The target is a MaoC-like domain-containing protein from Geodermatophilaceae.

Target sequence: MSQPTVFFEDLTVGRVFDLGAITVDRAEMIDFARRYDPQWYHVDPERAAASSWGDVIASGFFTASLCMKLYAENLLDRAAADTSPGMDELRWLAAVYGGDTLSLELTVEDAQPSSRSPELGTVSLRWVLSRDDVPVLRMRGRGWFRRREQLPD

Starting minibinder sequence: MSRAERRRREKEEAKRIALLAARELLEMIRRGEVRPLDESPSGAFYRIEAKGVEGFAYVDRETNTIIVDPLLIKGERNPFRSFQFPIEED

A model of the two together, with the target as the first chain:
Amino acid sequence: MSQPTVFFEDLTVGRVFDLGAITVDRAEMIDFARRYDPQWYHVDPERAAASSWGDVIASGFFTASLCMKLYAENLLDRAAADTSPGMDELRWLAAVYGGDTLSLELTVEDAQPSSRSPELGTVSLRWVLSRDDVPVLRMRGRGWFRRREQLPD
Amino acid sequence: MSRAERRRREKEEAKRIALLAARELLEMIRRGEVRPLDESPSGAFYRIEAKGVEGFAYVDRETNTIIVDPLLIKGERNPFRSFQFPIEED
């Protein structure tokens, strides 16, 4: 079992991570919406094509899930992470379509040791998911990360 | 002219029209002639209807930029998606 390589002390204020990219699979995008966000402009290709949208657009929650997938796979998987109290901001800044390639940048906005849980620090994070350098989604939230002085379970 | 060159030129034209629409919207905002659909300390959303562009715009106060999602340009669907522009200060 490998140990994490990213701890609270590595998440310094102002640090920026390139967390890779993902191409939106149109079928997966529609499948998600049929189950979780079945609005016509997400699930009805003929009606969406006839509309000003021009084609189905991704549910905003699908786009947020892609953001979390990149974050989980490309940072959390190697980090000493310990849950999150939630998100403070979620904004959908532009429509996302099947075939779009979305790139994720993560910025550390704040990092504070926890006085209540001395093995943890609270890290404030900003996610920006972009298509061709134009933001389509922004999230802000906090994560708890173990300090290097505390071993993971 | 190749298909790739024609697409590139069409994208640049769409971007220029979107920029003109963004500038008109920003001027209307400055004059108090429009209200946002949604507003927060970090930015504001607007319906954009200017210069033949119909769609949505996000004014990002943190980066001093505007993102324009021009759904229609001169009554036709825009295949080039959204564009981002810096906001000029006066």

All structures and binding outcomes here are computed predictions, with no experimental measurement behind them.

## Trial 1: E62V

The binder loop replacement E62V greatly reduces predicted binding relative to the starting design, which remains the parent (the best design so far). In the parent, E62 forms a salt bridge with target R140. Valine is short and uncharged and cannot make this pairing, which probably accounts for the loss, although the variant cannot be placed reliably on the target.

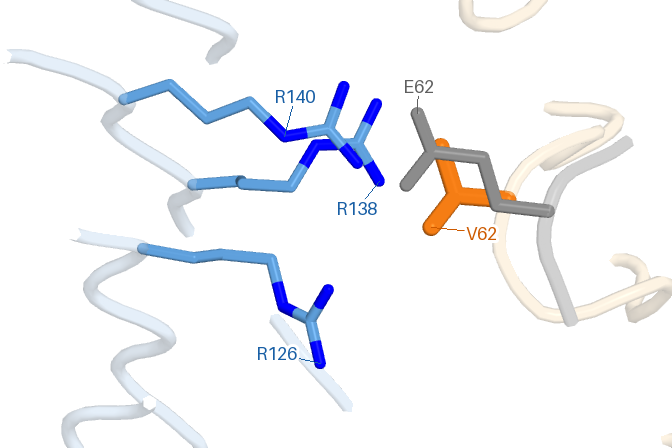
E62V is shown with target R126, R138 and R140; in close-ups the old side chain is gray, the new one orange and target residues blue. Dashes in these pictures mark polar contacts in a single prediction; the discussion ignores those that don't recur across predictions.

## Trial 2: F45L, S82Q

With F45L and S82Q together, predicted binding is reduced, and the parent is kept. F45, on the binder's second strand, rests against target L93, while loop residue S82 hydrogen-bonds to target R131. Leucine offers less packing surface, and glutamine carries its polar group farther out than serine does. Either could matter, but the new contacts are uncertain.

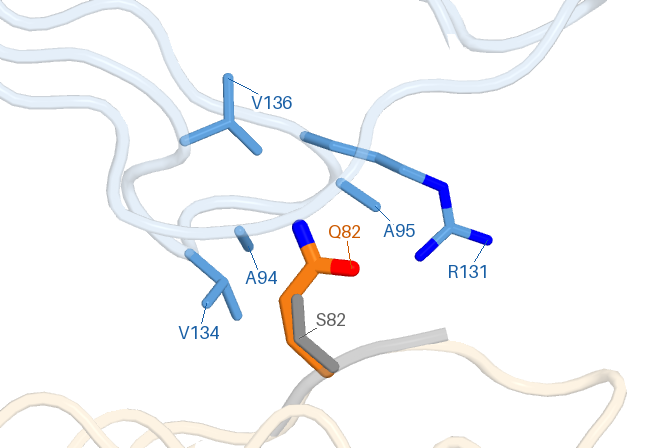
S82Q is shown with target A94, A95, R131, V134 and V136.

## Trial 3: F56Y, D60S, E62M, R81Y

Combining F56Y, D60S, E62M and R81Y sharply reduces predicted binding. On the parent's third strand, F56 contacts target W53 and D60 pairs with target R138, while loop residues E62 and R81 pair with target R140 and D100, respectively. The variant gives up the charges behind these salt bridges, a plausible reason why it finds no dependable binding position. It is discarded, though losing E62 could explain the result alone.

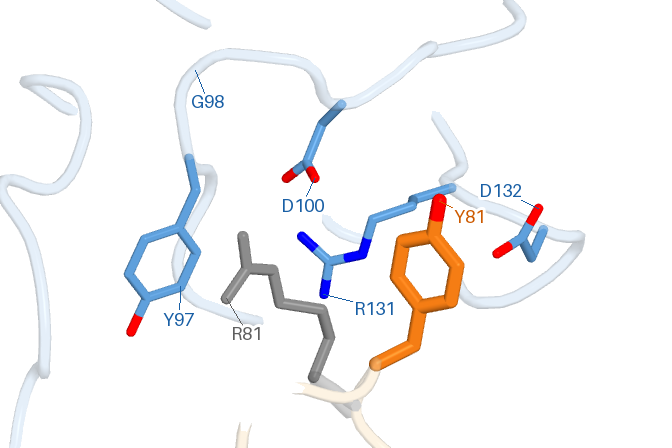
R81Y is laid onto the parent's pose, with target Y97, D100 and R131.

## Trial 4: E62D, I67T, S82T, Q84V

The set E62D, I67T, S82T and Q84V leaves predicted binding greatly reduced and is not carried forward. Aspartate keeps the charge at position 62 but may fall short of target R140. I67 and Q84, on the binder's fourth and fifth strands, both pack against target V134 and P135, and their replacements are smaller. Threonine at 82 keeps a hydroxyl but adds a branch near target R131. With no reliable model of the complex, these effects cannot be separated.

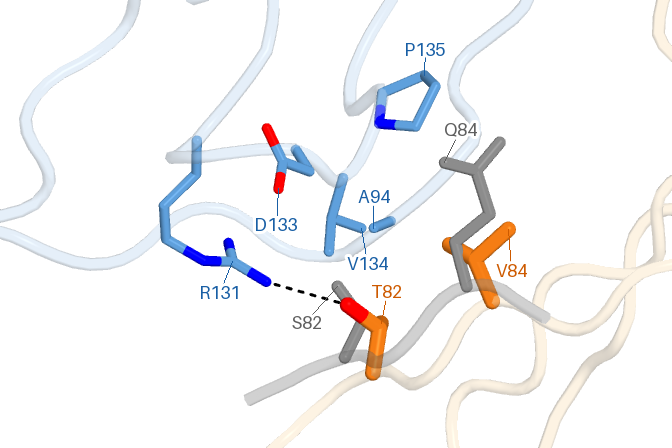
S82T and Q84V appear with target R131, D133, V134 and P135.

## Trial 5: I67T

On its own, I67T greatly reduces predicted binding, so the parent stands. I67 lies against a nonpolar patch formed by target L93, V134 and P135. Threonine shares the branched shape that suits a strand, but it is shorter and brings a hydroxyl. Its contacts are unresolved, yet the result suggests that this patch needs hydrophobic cover. This replacement could also have been enough to cause the loss in trial 4.

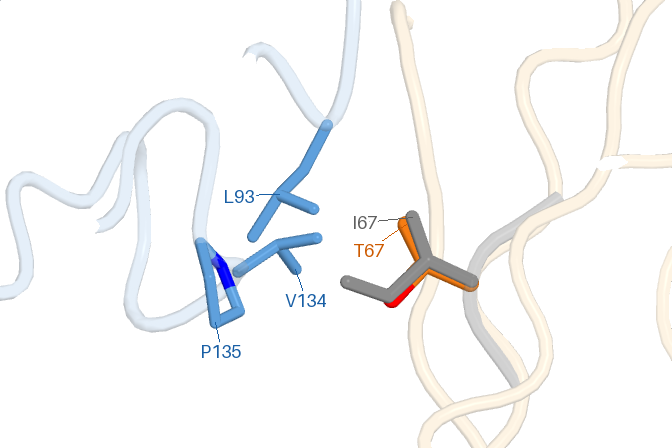
I67T is shown with target L93, V134 and P135.

## Trial 6: L72I, F83H

Pairing L72I with F83H improves predicted binding, and the variant becomes the parent. In a binder loop, isoleucine at 72 contacts target S52 as leucine did. On the fifth strand, histidine at 83 only grazes target V134, like phenylalanine before it. These contacts do not explain the gain, and neither replacement can be credited alone.

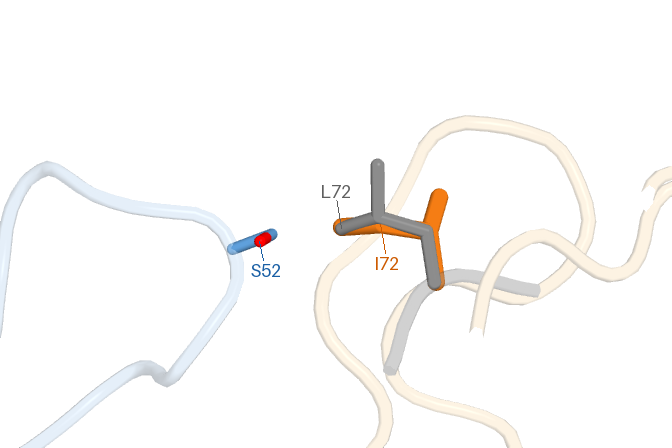
L72I appears with target S52.

## Trial 7: I72Y, R81Q

After I72Y and R81Q, predicted binding is strongly reduced, and neither is kept. The parent's R81 packs against target Y97 and R131 and forms a salt bridge with target D100. Glutamine would relieve the nearby like charge of target R131, but at the cost of that bridge, while tyrosine at 72 may be too bulky beside target S52. Both explanations are tentative because the variant's placement is uncertain.

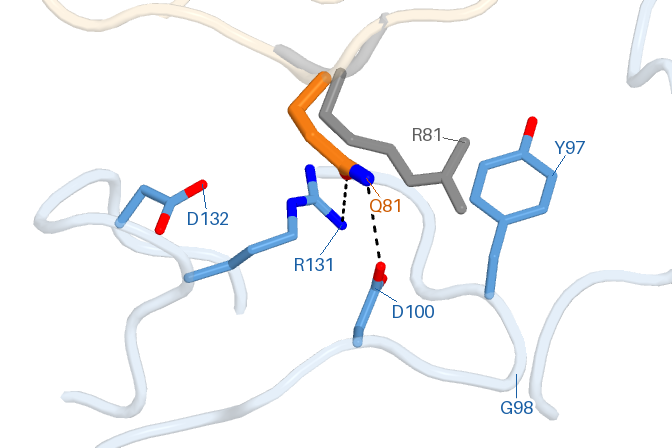
R81Q is shown with target Y97, D100 and R131.

## Trial 8: D38F, S40T, I67T, Q84T

Together, D38F, S40T, I67T and Q84T greatly reduce predicted binding, leaving the parent in place. The binder's first strand holds target R91 through a salt bridge from D38 and a hydrogen bond from S40. Phenylalanine cannot supply the bridge, and threonines at 67 and 84 may thin the packing around target P135. No trustworthy complex emerges, and since I67T was harmful alone, the trial says little about the other replacements.

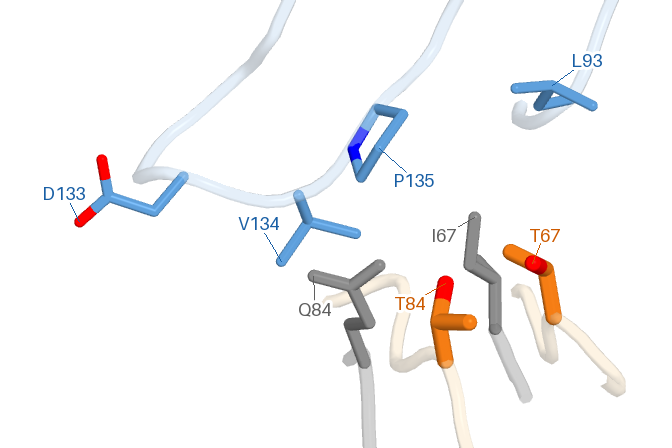
I67T and Q84T appear with target L93, D133, V134 and P135.

## Trial 9: D69E

The single replacement D69E improves predicted binding and is carried forward. From the binder's fourth strand, D69 hydrogen-bonds to the backbone of target A95. Glutamate preserves that bond and also packs against target A94 and A95. The charge is the same, so the extra methylene probably helps by supplying reach and surface against these small residues.

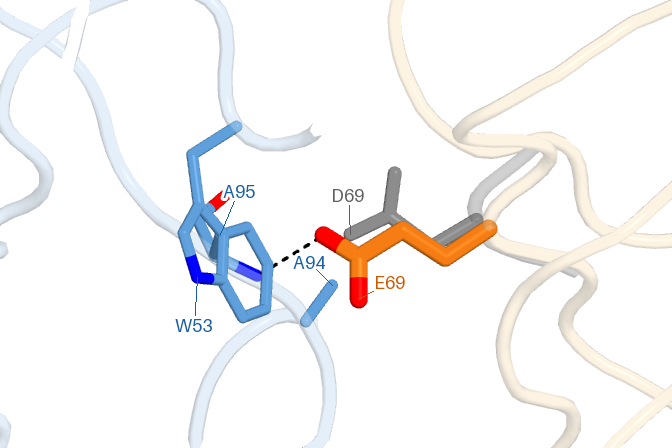
D69E is shown with target W53, A94 and A95.

## Trial 10: A4E, F56S, E76K, Q84K

With A4E, F56S, E76K and Q84K, predicted binding is improved, and all four enter the parent. Q84 lay against target V134 and P135, whereas K84 lies along target D133 and V134 and hydrogen-bonds to the backbone of D133. Lysine suits such a site, with a long nonpolar stem ending in a hydrogen-bond donor. Nearby, binder R81 gains a hydrogen bond to the backbone of target A95, and the backbone of binder S82 gains one to target R131.

F56S gives up the contact with target W53, while positions 4, in the first helix, and 76, in a loop, have no lasting target contact before or after. The new hydrogen bonds may underlie the gain, but no replacement is isolated.

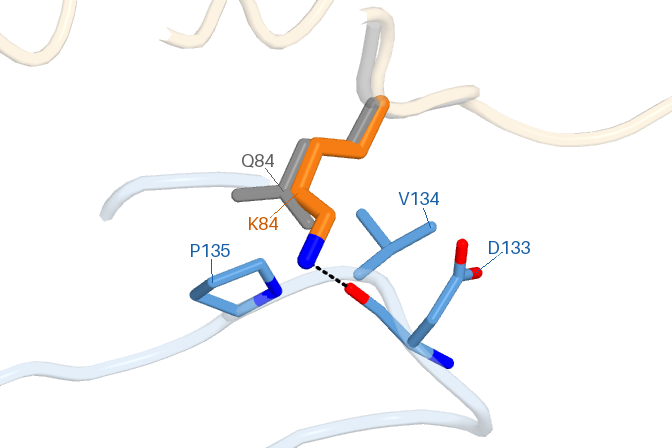
Q84K appears with target D133, V134 and P135.

## Trial 11: D38Q, F45Q, E69S, K84Q

The combination D38Q, F45Q, E69S and K84Q sharply reduces predicted binding and is dropped. Q38 only brushes target R91, where aspartate made a salt bridge. S69 loses the bond to target A95 and scarcely reaches target A94. Q84 returns to target V134 and P135 without the bond to target D133, and position 45 makes only marginal contact before and after.

Binder S42 and Y58 also lose their hydrogen bonds to target R138, and binder E62 comes close to the like charge of target E89. The loss appears to be spread across the interface.

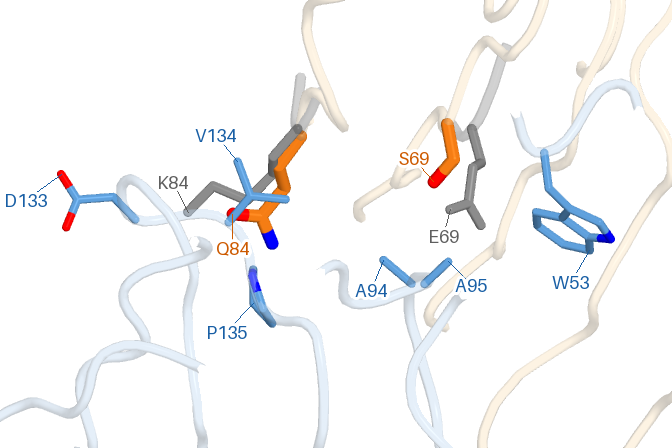
K84Q and E69S are shown with target A94, A95, D133, V134 and P135.

## Trial 12: I67F, S82Q

When I67F accompanies S82Q, predicted binding is greatly reduced, and the parent is retained. I67 now contacts target L93 and P135, and S82 bonds to target R131 through both side chain and backbone. Phenylalanine is hydrophobic, but its ring may fit poorly, and glutamine may be too long to reproduce serine's bond. The variant has no dependable binding geometry to distinguish these possibilities.

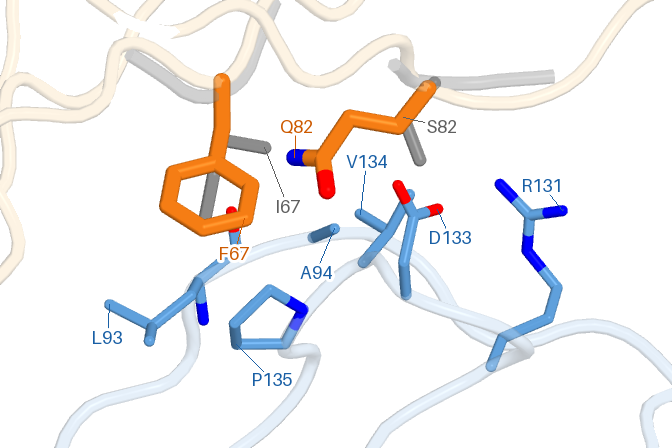
S82Q and I67F are laid onto the parent's pose, with target L93, R131, V134 and P135.

## Trial 13: F45I, E62S, I72P, K84E

Introducing F45I, E62S, I72P and K84E strongly reduces predicted binding, so none is adopted. Serine cannot keep the salt bridge to target R140, and proline may distort the loop that meets target S52. Glutamate at 84 puts an acid in place of the donor beside target D133, itself acidic. F45 has little target contact to lose. The new contacts are unresolved, and the loss of E62 may suffice.

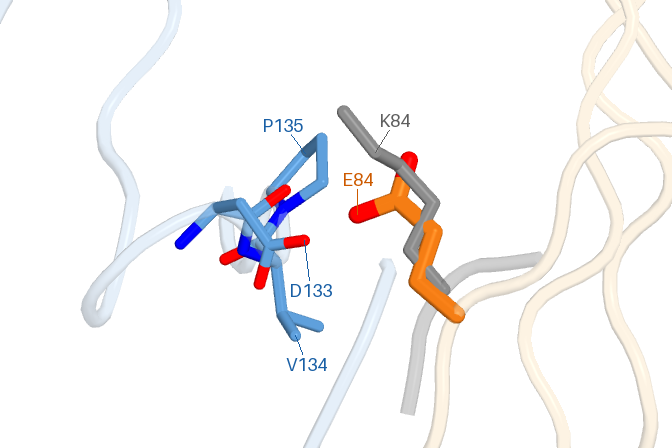
K84E is laid onto the parent's pose, with target D133, V134 and P135.

## Trial 14: E62R, S82D

E62R with S82D gives greatly reduced predicted binding, and the parent stays. Arginine at 62 would turn attraction to target R140 into repulsion. Aspartate at 82 could in principle pair with target R131, serine's hydrogen-bond partner, but the complex is too uncertain to show whether it does.

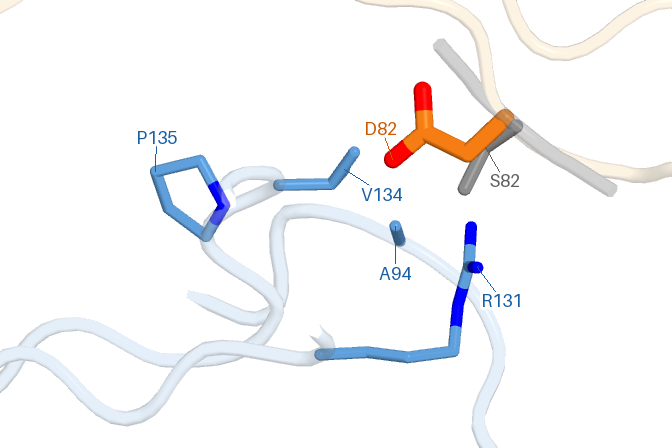
S82D is laid onto the parent's pose, with target A94, R131, V134 and P135.

## Trial 15: Y58F, E62K

With Y58F and E62K, predicted binding is sharply reduced, and both are set aside. Y58, on the binder's third strand, packs against target L93 and hydrogen-bonds to target R138. Phenylalanine keeps the ring but lacks the hydroxyl, while lysine reverses the charge facing target R140. The variant cannot be positioned reliably, and the known sensitivity of E62 leaves the hydroxyl's value open.

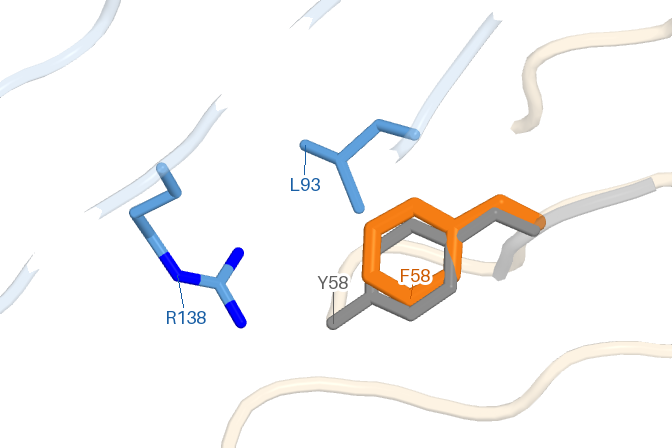
Y58F is laid onto the parent's pose, with target L93 and R138.

## Trial 16: I67V, E69D, K74G, K84L

The replacements I67V, E69D, K74G and K84L greatly reduce predicted binding and are not kept. Valine shortens the side chain facing target L93 and P135, aspartate undoes the extension at target A94 and A95, and leucine has no side-chain donor for target D133. Loop residue K74 makes no persistent target contact, though glycine could loosen the loop. Several losses may add up, but no reliable complex confirms this.

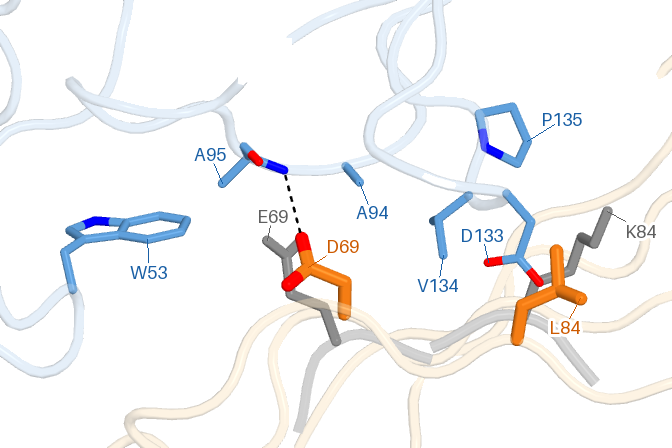
K84L and E69D appear with target A94, A95, D133, V134 and P135.

## The resulting design and the target's preferences

The best design is the variant from trial 10, which carries A4E, F56S, D69E, L72I, E76K, F83H and Q84K. Its predicted binding is greatly improved over the start, and its interface is modelled with confidence.

Final sequence: MSREERRRREKEEAKRIALLAARELLEMIRRGEVRPLDESPSGAFYRIEAKGVEGSAYVDRETNTIIVEPLIIKGKRNPFRSHKFPIEED

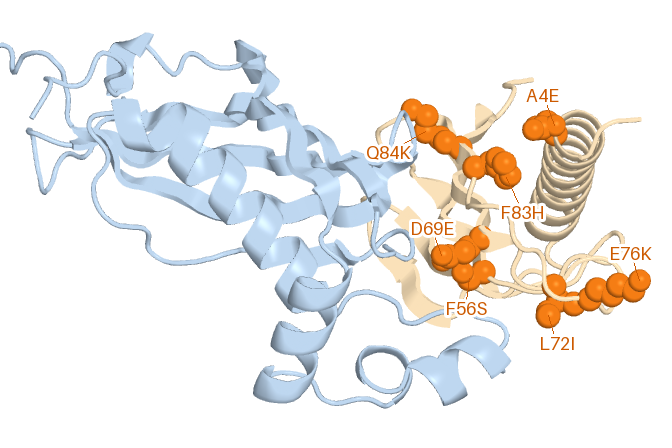
The final complex is shown with the target pale blue, the binder pale orange and side chains that differ from the start as orange spheres.

The predictions favor a binder that meets the target's strand arginines with acids: D38 at target R91, D60 at target R138 and E62 at target R140. The evidence is firmest for glutamate at 62, the only one of these replaced alone. Binder S40, S42 and Y58 add hydrogen bonds around these pairs. Isoleucine is favored at 67, against target L93 and P135, and glutamate is preferred to aspartate at 69, against target A94 and A95.

Support for the remaining positions comes from combined replacements. It points to arginine at 81 for target D100 and Y97, a small polar serine at 82 for target R131, and a long donor such as lysine at 84 for the backbone of target D133. Binder L71, I72 and R77 cover the target loop from S52 to G54, while an aromatic residue at 56 appears dispensable.

The predictions most clearly disfavor removing the negative charge at 62 or putting a smaller, polar residue at 67. With less certainty, they also argue against resizing the side chains at 67 and 82, neutralizing 38 or 81, and replacing the lysine at 84.